The target was a bacterial DegV family protein. Its site combined helices, strands and loops, with hydrophobic side chains lying among polar and charged groups.

Target sequence: MVTIVADTTSSIPVDQADALGIPYIPQIIVFGNETYRDDTEMDSKTFLKRLRESTTLPKTAAPPPALYHPIYEKYTQNGNTIIVLTPSADVSGTFRSAEVAAADFPGRDIRIVDTRTIGSGLASIVLEAHRWAKEGLDADTIIERVKDMSRRERVYFVVDTLEYLYKGGRIGGAKMLVGSLLQVKPILQFKDGRTEPVESQRTKRRAMARLKELVYSDCPRHDGALLTIMHGDAEEEALNLAEEFKNQLGISSVRIYDLPPAILVHAGPGVIAVSYFTEAG

Starting minibinder of 94 residues: SKDELEELKKLAEEILEVLEKNNDVQDEKVIDLIEKYFKVLSKFIKKKWDDDDDDDDDDKYFIAKYIVALFDFLFFWASGGDPDFLDRLRKRLE

The two are predicted to dock like this:
């Protein structure tokens, strides 16, 4: 028996992970001296409200290793295997926390995989791996497929505003000359485990047009693409984009996710992100 | 303009130097440098995008590059100051 373990950086709603029986670990959100679990104590909408109101920048912290212990104990009995799928180790300490926890279970079959991604692409990897485990595939085969998905993933996103970084005094209370920054619509990608530039555009319309060009250039024209959209408090725009992708790419399903706090601290409200997987080699 | 890009690079390098010693994005020196970085970036964008000829591909890329550098500073803060992020920021500025 293989059990897939994931965490909230995958953007999978907590109730969906519970319904599927996926053991699911929170990230820790830190506002000054206050800490919150992002599975039960702070959702993305509340996070954005606090972000706008706070005078200090929040932190996100990887789950303490101890949170993995009950899961490792429960799911490695009788020679059973755990595969922990983590966000990129380049942007999150979750991989290390899972490793530290595994060191307390010598002789148990615990495999920890750095997926090199975060957000809805990680959600796609977790859900596929969970399905393969339920189908009875062995751990080595599942990990090989996970690593293949990781290599084929593309993630592009358009940042809507940089205003949140300086309003409310969180970086020195500075008042920026904001006209030009409000007009900037950066297009970024997630590549080799981290954020990389693509280009910036003057308007959201142009930035979204460019993001669509990137997607149309190599997104498979079938549901195997596992195309997903993430957003920061931009649900209506995400729904409209999903409908366009279904029509233009000939796919029947586009899942939409709210961005988790760890991504929202960077990308801000209004962000639209797209994840998909290119054709298998 | 070349002058603003060089100033952005200088400011980013100065932020890295302080963070290597201090490891705290909320330090007054780091905050002051980030504010200067925002000002220069805003000035660069305004100059390029108030002109009617602002569709230069190099400018589009460089604006995105320096926004990503800003995200890396904030991610460094969010991650609790992982030194590996500083090395990546330095490489990006090259």
């Amino acid at each position: 028996m293989v059990t897939i373990v994931a965490d909230t950086t995958s953007s999978i709603p907590v109730d969906q992970a519970d319904a599927l029986g996926i053991p699911y670990i929170p990230q820790i959100i830190v506002f000054g001296n206050e800490t919150y679990r992002d599975d039960t104590e702070m959702d993305s909408k509340t996070f954005l409200k606090r972000l706008r109101e706070s005078t200090t920048l929040p932190k996100t912290a990887a789950p303490p290793p101890a949170l993995y212990h009950p899961i490792y104990e429960k799911y490695t009995q009788n020679g059973n295997t755990i595969i922990v799928l983590t966000p990129s180790a380049d942007v999150s300490g979750t991989f290390r926390s899972a490793e530290v926890a595994a060191a307390d279970f010598p002789g148990r079959d615990i495999r920890i995989v750095d997926t090199r991604t975060i957000g809805s692409g990680l959600a796609s990897i977790v859900l596929e791996a969970h399905r393969w485990a339920k189908e009875g595939l062995d751990a080595d085969t599942i990990i090989e497929r996970v690593k293949d998905m990781s290599r084929r993933e593309r993630v592009y996103f358009v940042v809507d505003t940089l205003e949140y970084l300086y309003k409310g005094g969180r970086i020195g209370g500075a008042k920026m000359l904001v006209g030009s920054l409000l007009q900037v619509k950066p297009i970024l990608q997630f590549k080799d485990g981290r954020t990389e530039p693509v280009e910036s555009q003057r308007t959201k319309r142009r930035a979204m047009a460019r993001l669509k060009e990137l997607v149309y250039s190599d997104c498979p024209r079938h549901d195997g693409a596992l195309l997903t959209i993430m957003h920061g408090d931009a649900e209506e725009e995400a729904l409209n984009l999903a409908e366009e992708f279904k029509n233009q790419l000939g796919i029947s399903s586009v899942r939409i996710y709210d961005l988790p706090p760890a991504i929202l601290v960077h990308a801000g409200p209004g962000v639209i992100a797209v994840s998909y997987f290119t054709e298998a080699g | 303009s070349k002058d603003e890009l060089e100033e952005l690079k200088k400011l980013a390098e100065e932020i890295l130097e302080v963070l290597e010693k201090n490891n705290d994005v909320q330090d007054e020196k780091v905050i002051d440098l980030i504010e200067k970085y925002f000002k220069v970036l805003s000035k660069f964008i305004k100059k390029k995008w108030d002109d009617d000829d602002d569709d230069d591909d190099d400018d589009k890329y460089f604006i995105a590059k320096y926004i990503v550098a800003l995200f890396d500073f904030l991610f460094f803060w969010a991650s609790g100051g992982d030194p590996d992020f500083l090395d990546r920021l330095r490489k990006r500025l090259e």

All structures and binding changes described here were computed predictions rather than measurements. Each mutant was compared with its parent, the best design at that point.

Introduced together into the starting binder, S42D and K60N were a predicted improvement for binding. In binder helix 2, S42 had hydrogen-bonded to the backbone of target L177. D42 instead bonded to the side chain of target S180 and the backbone of S180 and L181, suggesting that a carboxylate suited this cluster of donors. In helix 3, N60 kept the backbone pairing with target S200 and added a bond to it, while binder A64 lost one. Both replacements were carried forward, their separate contributions unknown.

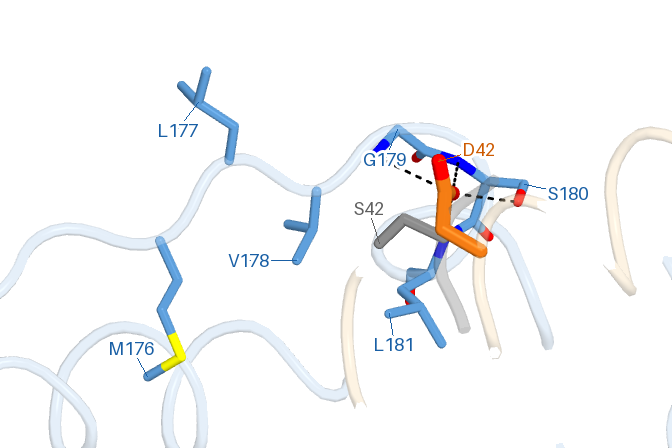
S42D beside target L177, S180 and L181, with the old side chain gray, the new one orange and target residues blue. These views use one predicted model apiece and draw its polar contacts as dashes; a bond that most other predictions lack is treated as absent in the text.

As a result of Y61I and F75Y in helix 3, predicted affinity fell. Y61 had rested against target P197, whereas I61 only grazed V198 and E199. Y75 stayed against target H266 but exchanged packing on V91 for a hydrogen bond to its backbone. Reduced nonpolar contact at either position may have been responsible, and the parent was retained.

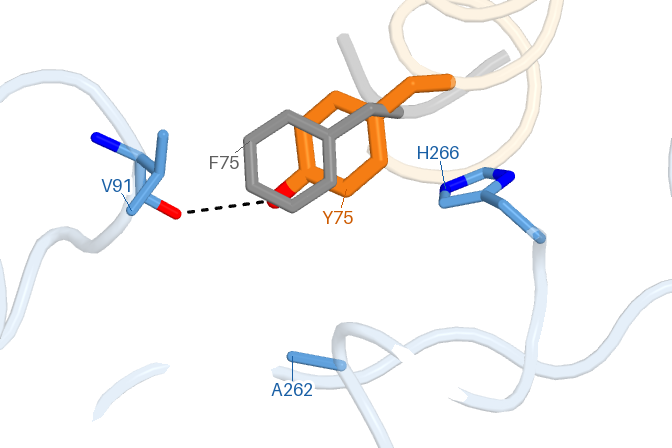
F75Y with target V91, A262 and H266.

Relative to the parent, L41I with F75Y weakened the modelled association. In helix 2, the β-branched I41 scarcely reached target L181, against which leucine had packed. Y75 kept the contacts with target V91 and H266, but binder I67 lost target V184. Two setbacks involving tyrosine cast suspicion on it, although it was never tested alone. This pair was also dropped.

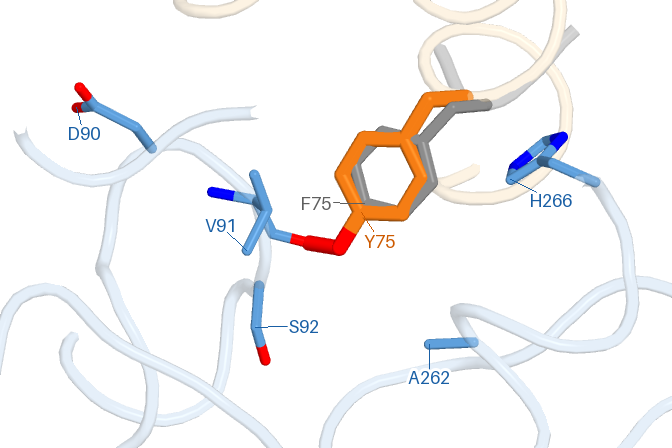
F75Y with target D90, V91, S92 and H266.

The mutant carrying F38H and K65E was predicted to bind far worse and was discarded. Binder F38 had lain against target M176 and L181, and K65 against P197. The mutant could not be placed reliably, so its contacts offered no explanation, though a polar imidazole would plausibly suit that hydrophobic patch less than a phenyl ring.

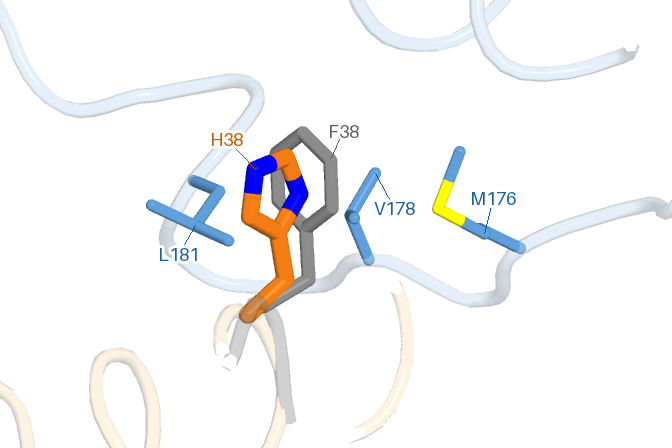
F38H, overlaid on the parent's pose, with target M176, V178 and L181.

Introduced into the same parent, I45M and I67V were a large setback for predicted binding. Binder I45 had contacted target S180, L181 and V184, while I67 met L162, V184 and P186. A flexible methionine and a shorter valine may have loosened this shared packing, but the mutant's binding geometry was too uncertain to tell. Neither was kept.

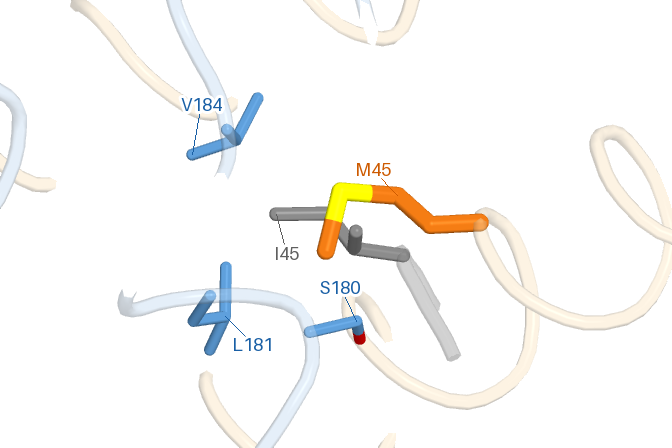
I45M with target S180, L181 and V184.

With D84I and R88N in helix 4, predicted affinity was gained. D84 had made no stable contact, whereas I84 leaned on target D90. R88 had formed a salt bridge with D90 but lay near the like-charged target R194; N88 hydrogen-bonded to the D90 backbone and packed against R194. Binder F85 also gained contact with target V91. Added packing and reduced repulsion may both have helped, although binder K91 now approached R194. This mutant became the parent.

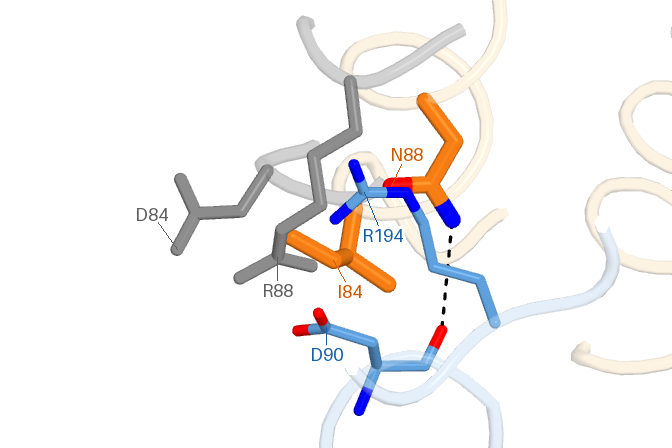
R88N and D84I with target D90 and R194.

Relative to this new parent, D55Y and I67F weakened the computed association. In a binder loop, Y55 made a hydrogen bond and packing contact with target R202, where aspartate had had no steady partner. F67 added target L181 to the existing L162 and P186 contacts, while binder L70 lost target L165. The contacts did not readily explain the decline, and the pair was not adopted.

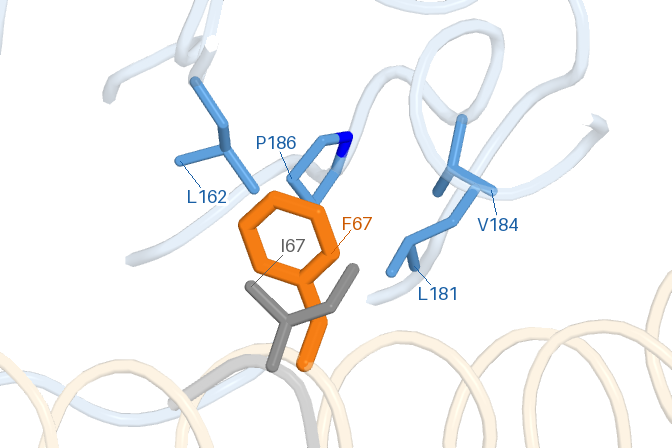
I67F with target L162, L181, V184 and P186.

The A64Q and L74K mutant, altered twice in helix 3, was expected to bind far worse. Q64 kept alanine's contacts with target P197 and E199 and added hydrogen bonds to E199 and S200, but binder N60 lost its bonds to S200 and Y61 left P197. L74 had touched target L57, L165 and H266; K74 retained only L165 and bonded to the V265 backbone. Crowding at the target strand or a charge in nonpolar surroundings could account for the result. Both replacements were discarded.

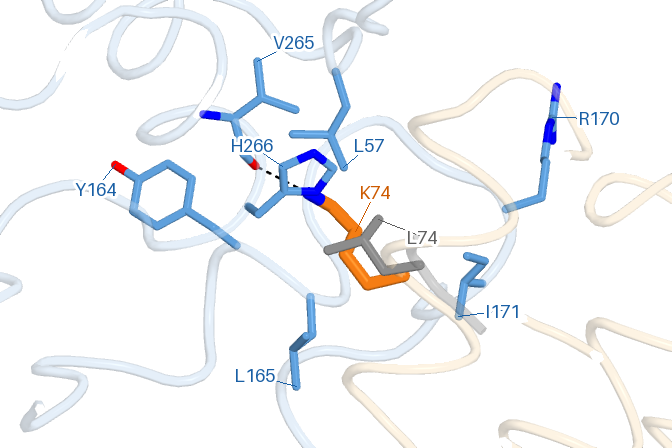
L74K with target L57, L165, V265 and H266.

Introduced together, F38R and V68K were a setback for modelled binding and were not retained. The binder shifted, and R38 met target M176 and L181 where phenylalanine had met Y166, I171 and L181. K68 kept valine's contacts with target L188 and T195 but lost P197. Both placed charges against largely hydrophobic surface, probably at a desolvation cost.

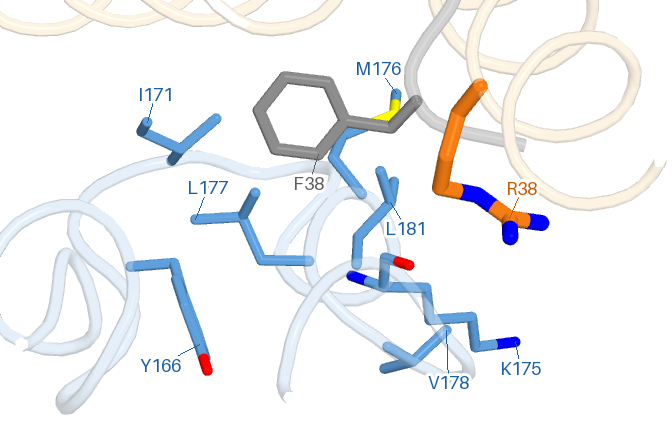
F38R with target Y166, I171, M176 and L181.

As a result of I45L and F71M, predicted affinity was neither appreciably gained nor lost. L45 reproduced the isoleucine contacts with target S180, L181 and V184, while M71 kept L188 but gave up L165. These hydrophobic exchanges appeared tolerable, and the parent stayed unchanged.

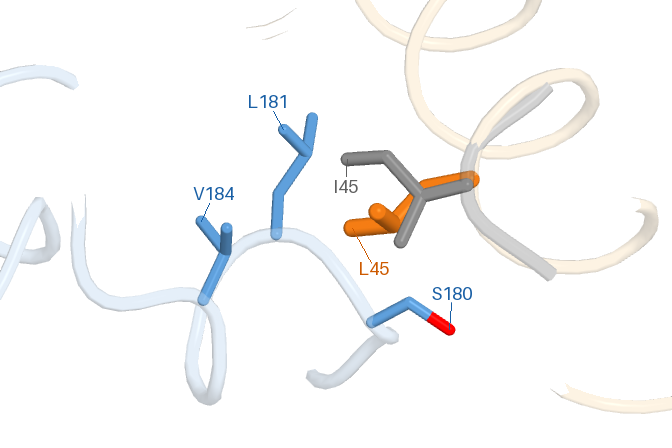
I45L with target S180, L181 and V184.

Relative to the parent, D42P and F71L greatly weakened the predicted association. P42 touched target L177 and S180 but lacked the aspartate's hydrogen bonds, and binder I45 and W49 both withdrew from S180. L71 only brushed target L165 and L188, where the ring had packed. Proline may also have distorted helix 2. The pair was rejected.

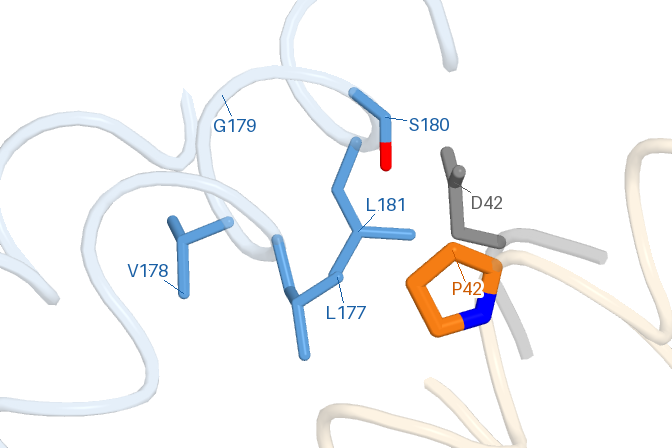
D42P with target L177 through L181.

The D42W and N60Y mutant was predicted to bind far worse and was set aside. Y60 preserved the backbone bonds to target S200. W42 lay against target L177, S180 and L181 without hydrogen bonding, and binder I45 and W49 again lost S180. The resemblance to the proline mutant suggested that D42 helped seat this part of helix 2.

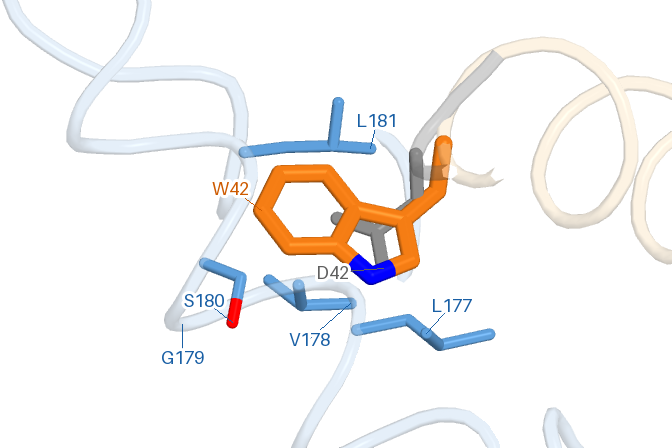
D42W with target L177 through L181.

Introduced into the parent, I63R and I84F were a large setback for computed binding. R63 still contacted target S200, but F84 lost the isoleucine's contact with D90 and found no stable alternative. The binder moved, and D42 lost its bonds to the target backbone. Either larger side chain might have forced the shift, and neither was kept.

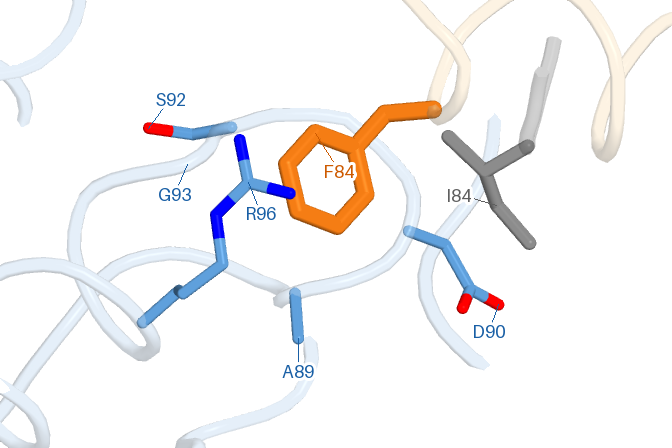
I84F with target A89, D90, S92 and R96.

With L74A and F75D in helix 3, predicted affinity rose. A74 gave up leucine's contacts with target L57 and L165 but remained against H266, while D75 replaced aromatic packing on H266 with a hydrogen bond. The histidine may have favored a carboxylate partner, with alanine allowing it room, although the two effects were not separated. Both replacements were carried forward.

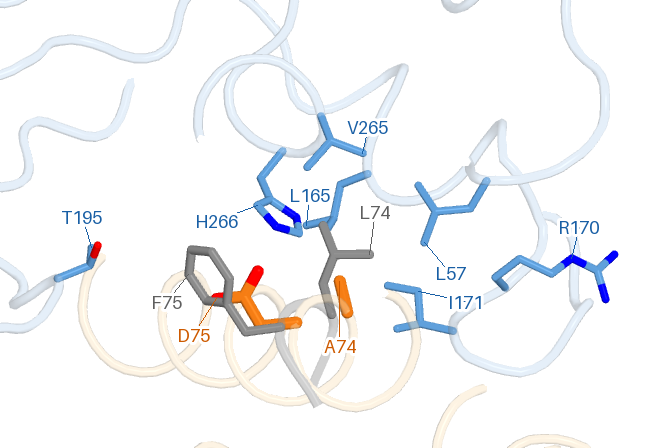
L74A and F75D with target L57, L165 and H266.

The best design thus combined S42D, K60N, L74A, F75D, D84I and R88N. Its interface was confidently modelled, and it was predicted to bind far better than the starting binder.

Final sequence: SKDELEELKKLAEEILEVLEKNNDVQDEKVIDLIEKYFKVLDKFIKKKWDDDDDDDDDDNYFIAKYIVALFDFADFWASGGDPIFLDNLRKRLE

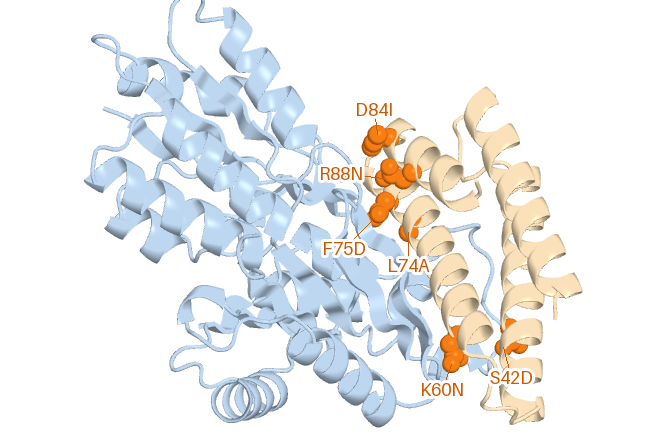
The final complex, with the target pale blue, the binder pale orange and side chains that differ from the start as orange spheres.

Overall, the predictions favored a hydrophobic core with well-placed polar anchors, though every inference rested on paired replacements. Binder F38, L41 and I45 covered target I171 and L181, while I67, V68 and F71 covered L162, P186 and L188, and Y61 and a small A64 lay against P197. The favored polar contacts joined binder D42 to target S180, the N60 backbone to S200, D75 (beside a small A74) to H266, and a neutral N88 to D90, which I84 also touched. The predictions argued against charged or polar replacements in the core, added bulk at binder positions 64 and 67, an aromatic ring at 84, tyrosine at 75, and loss of the hydrogen bonds at 42.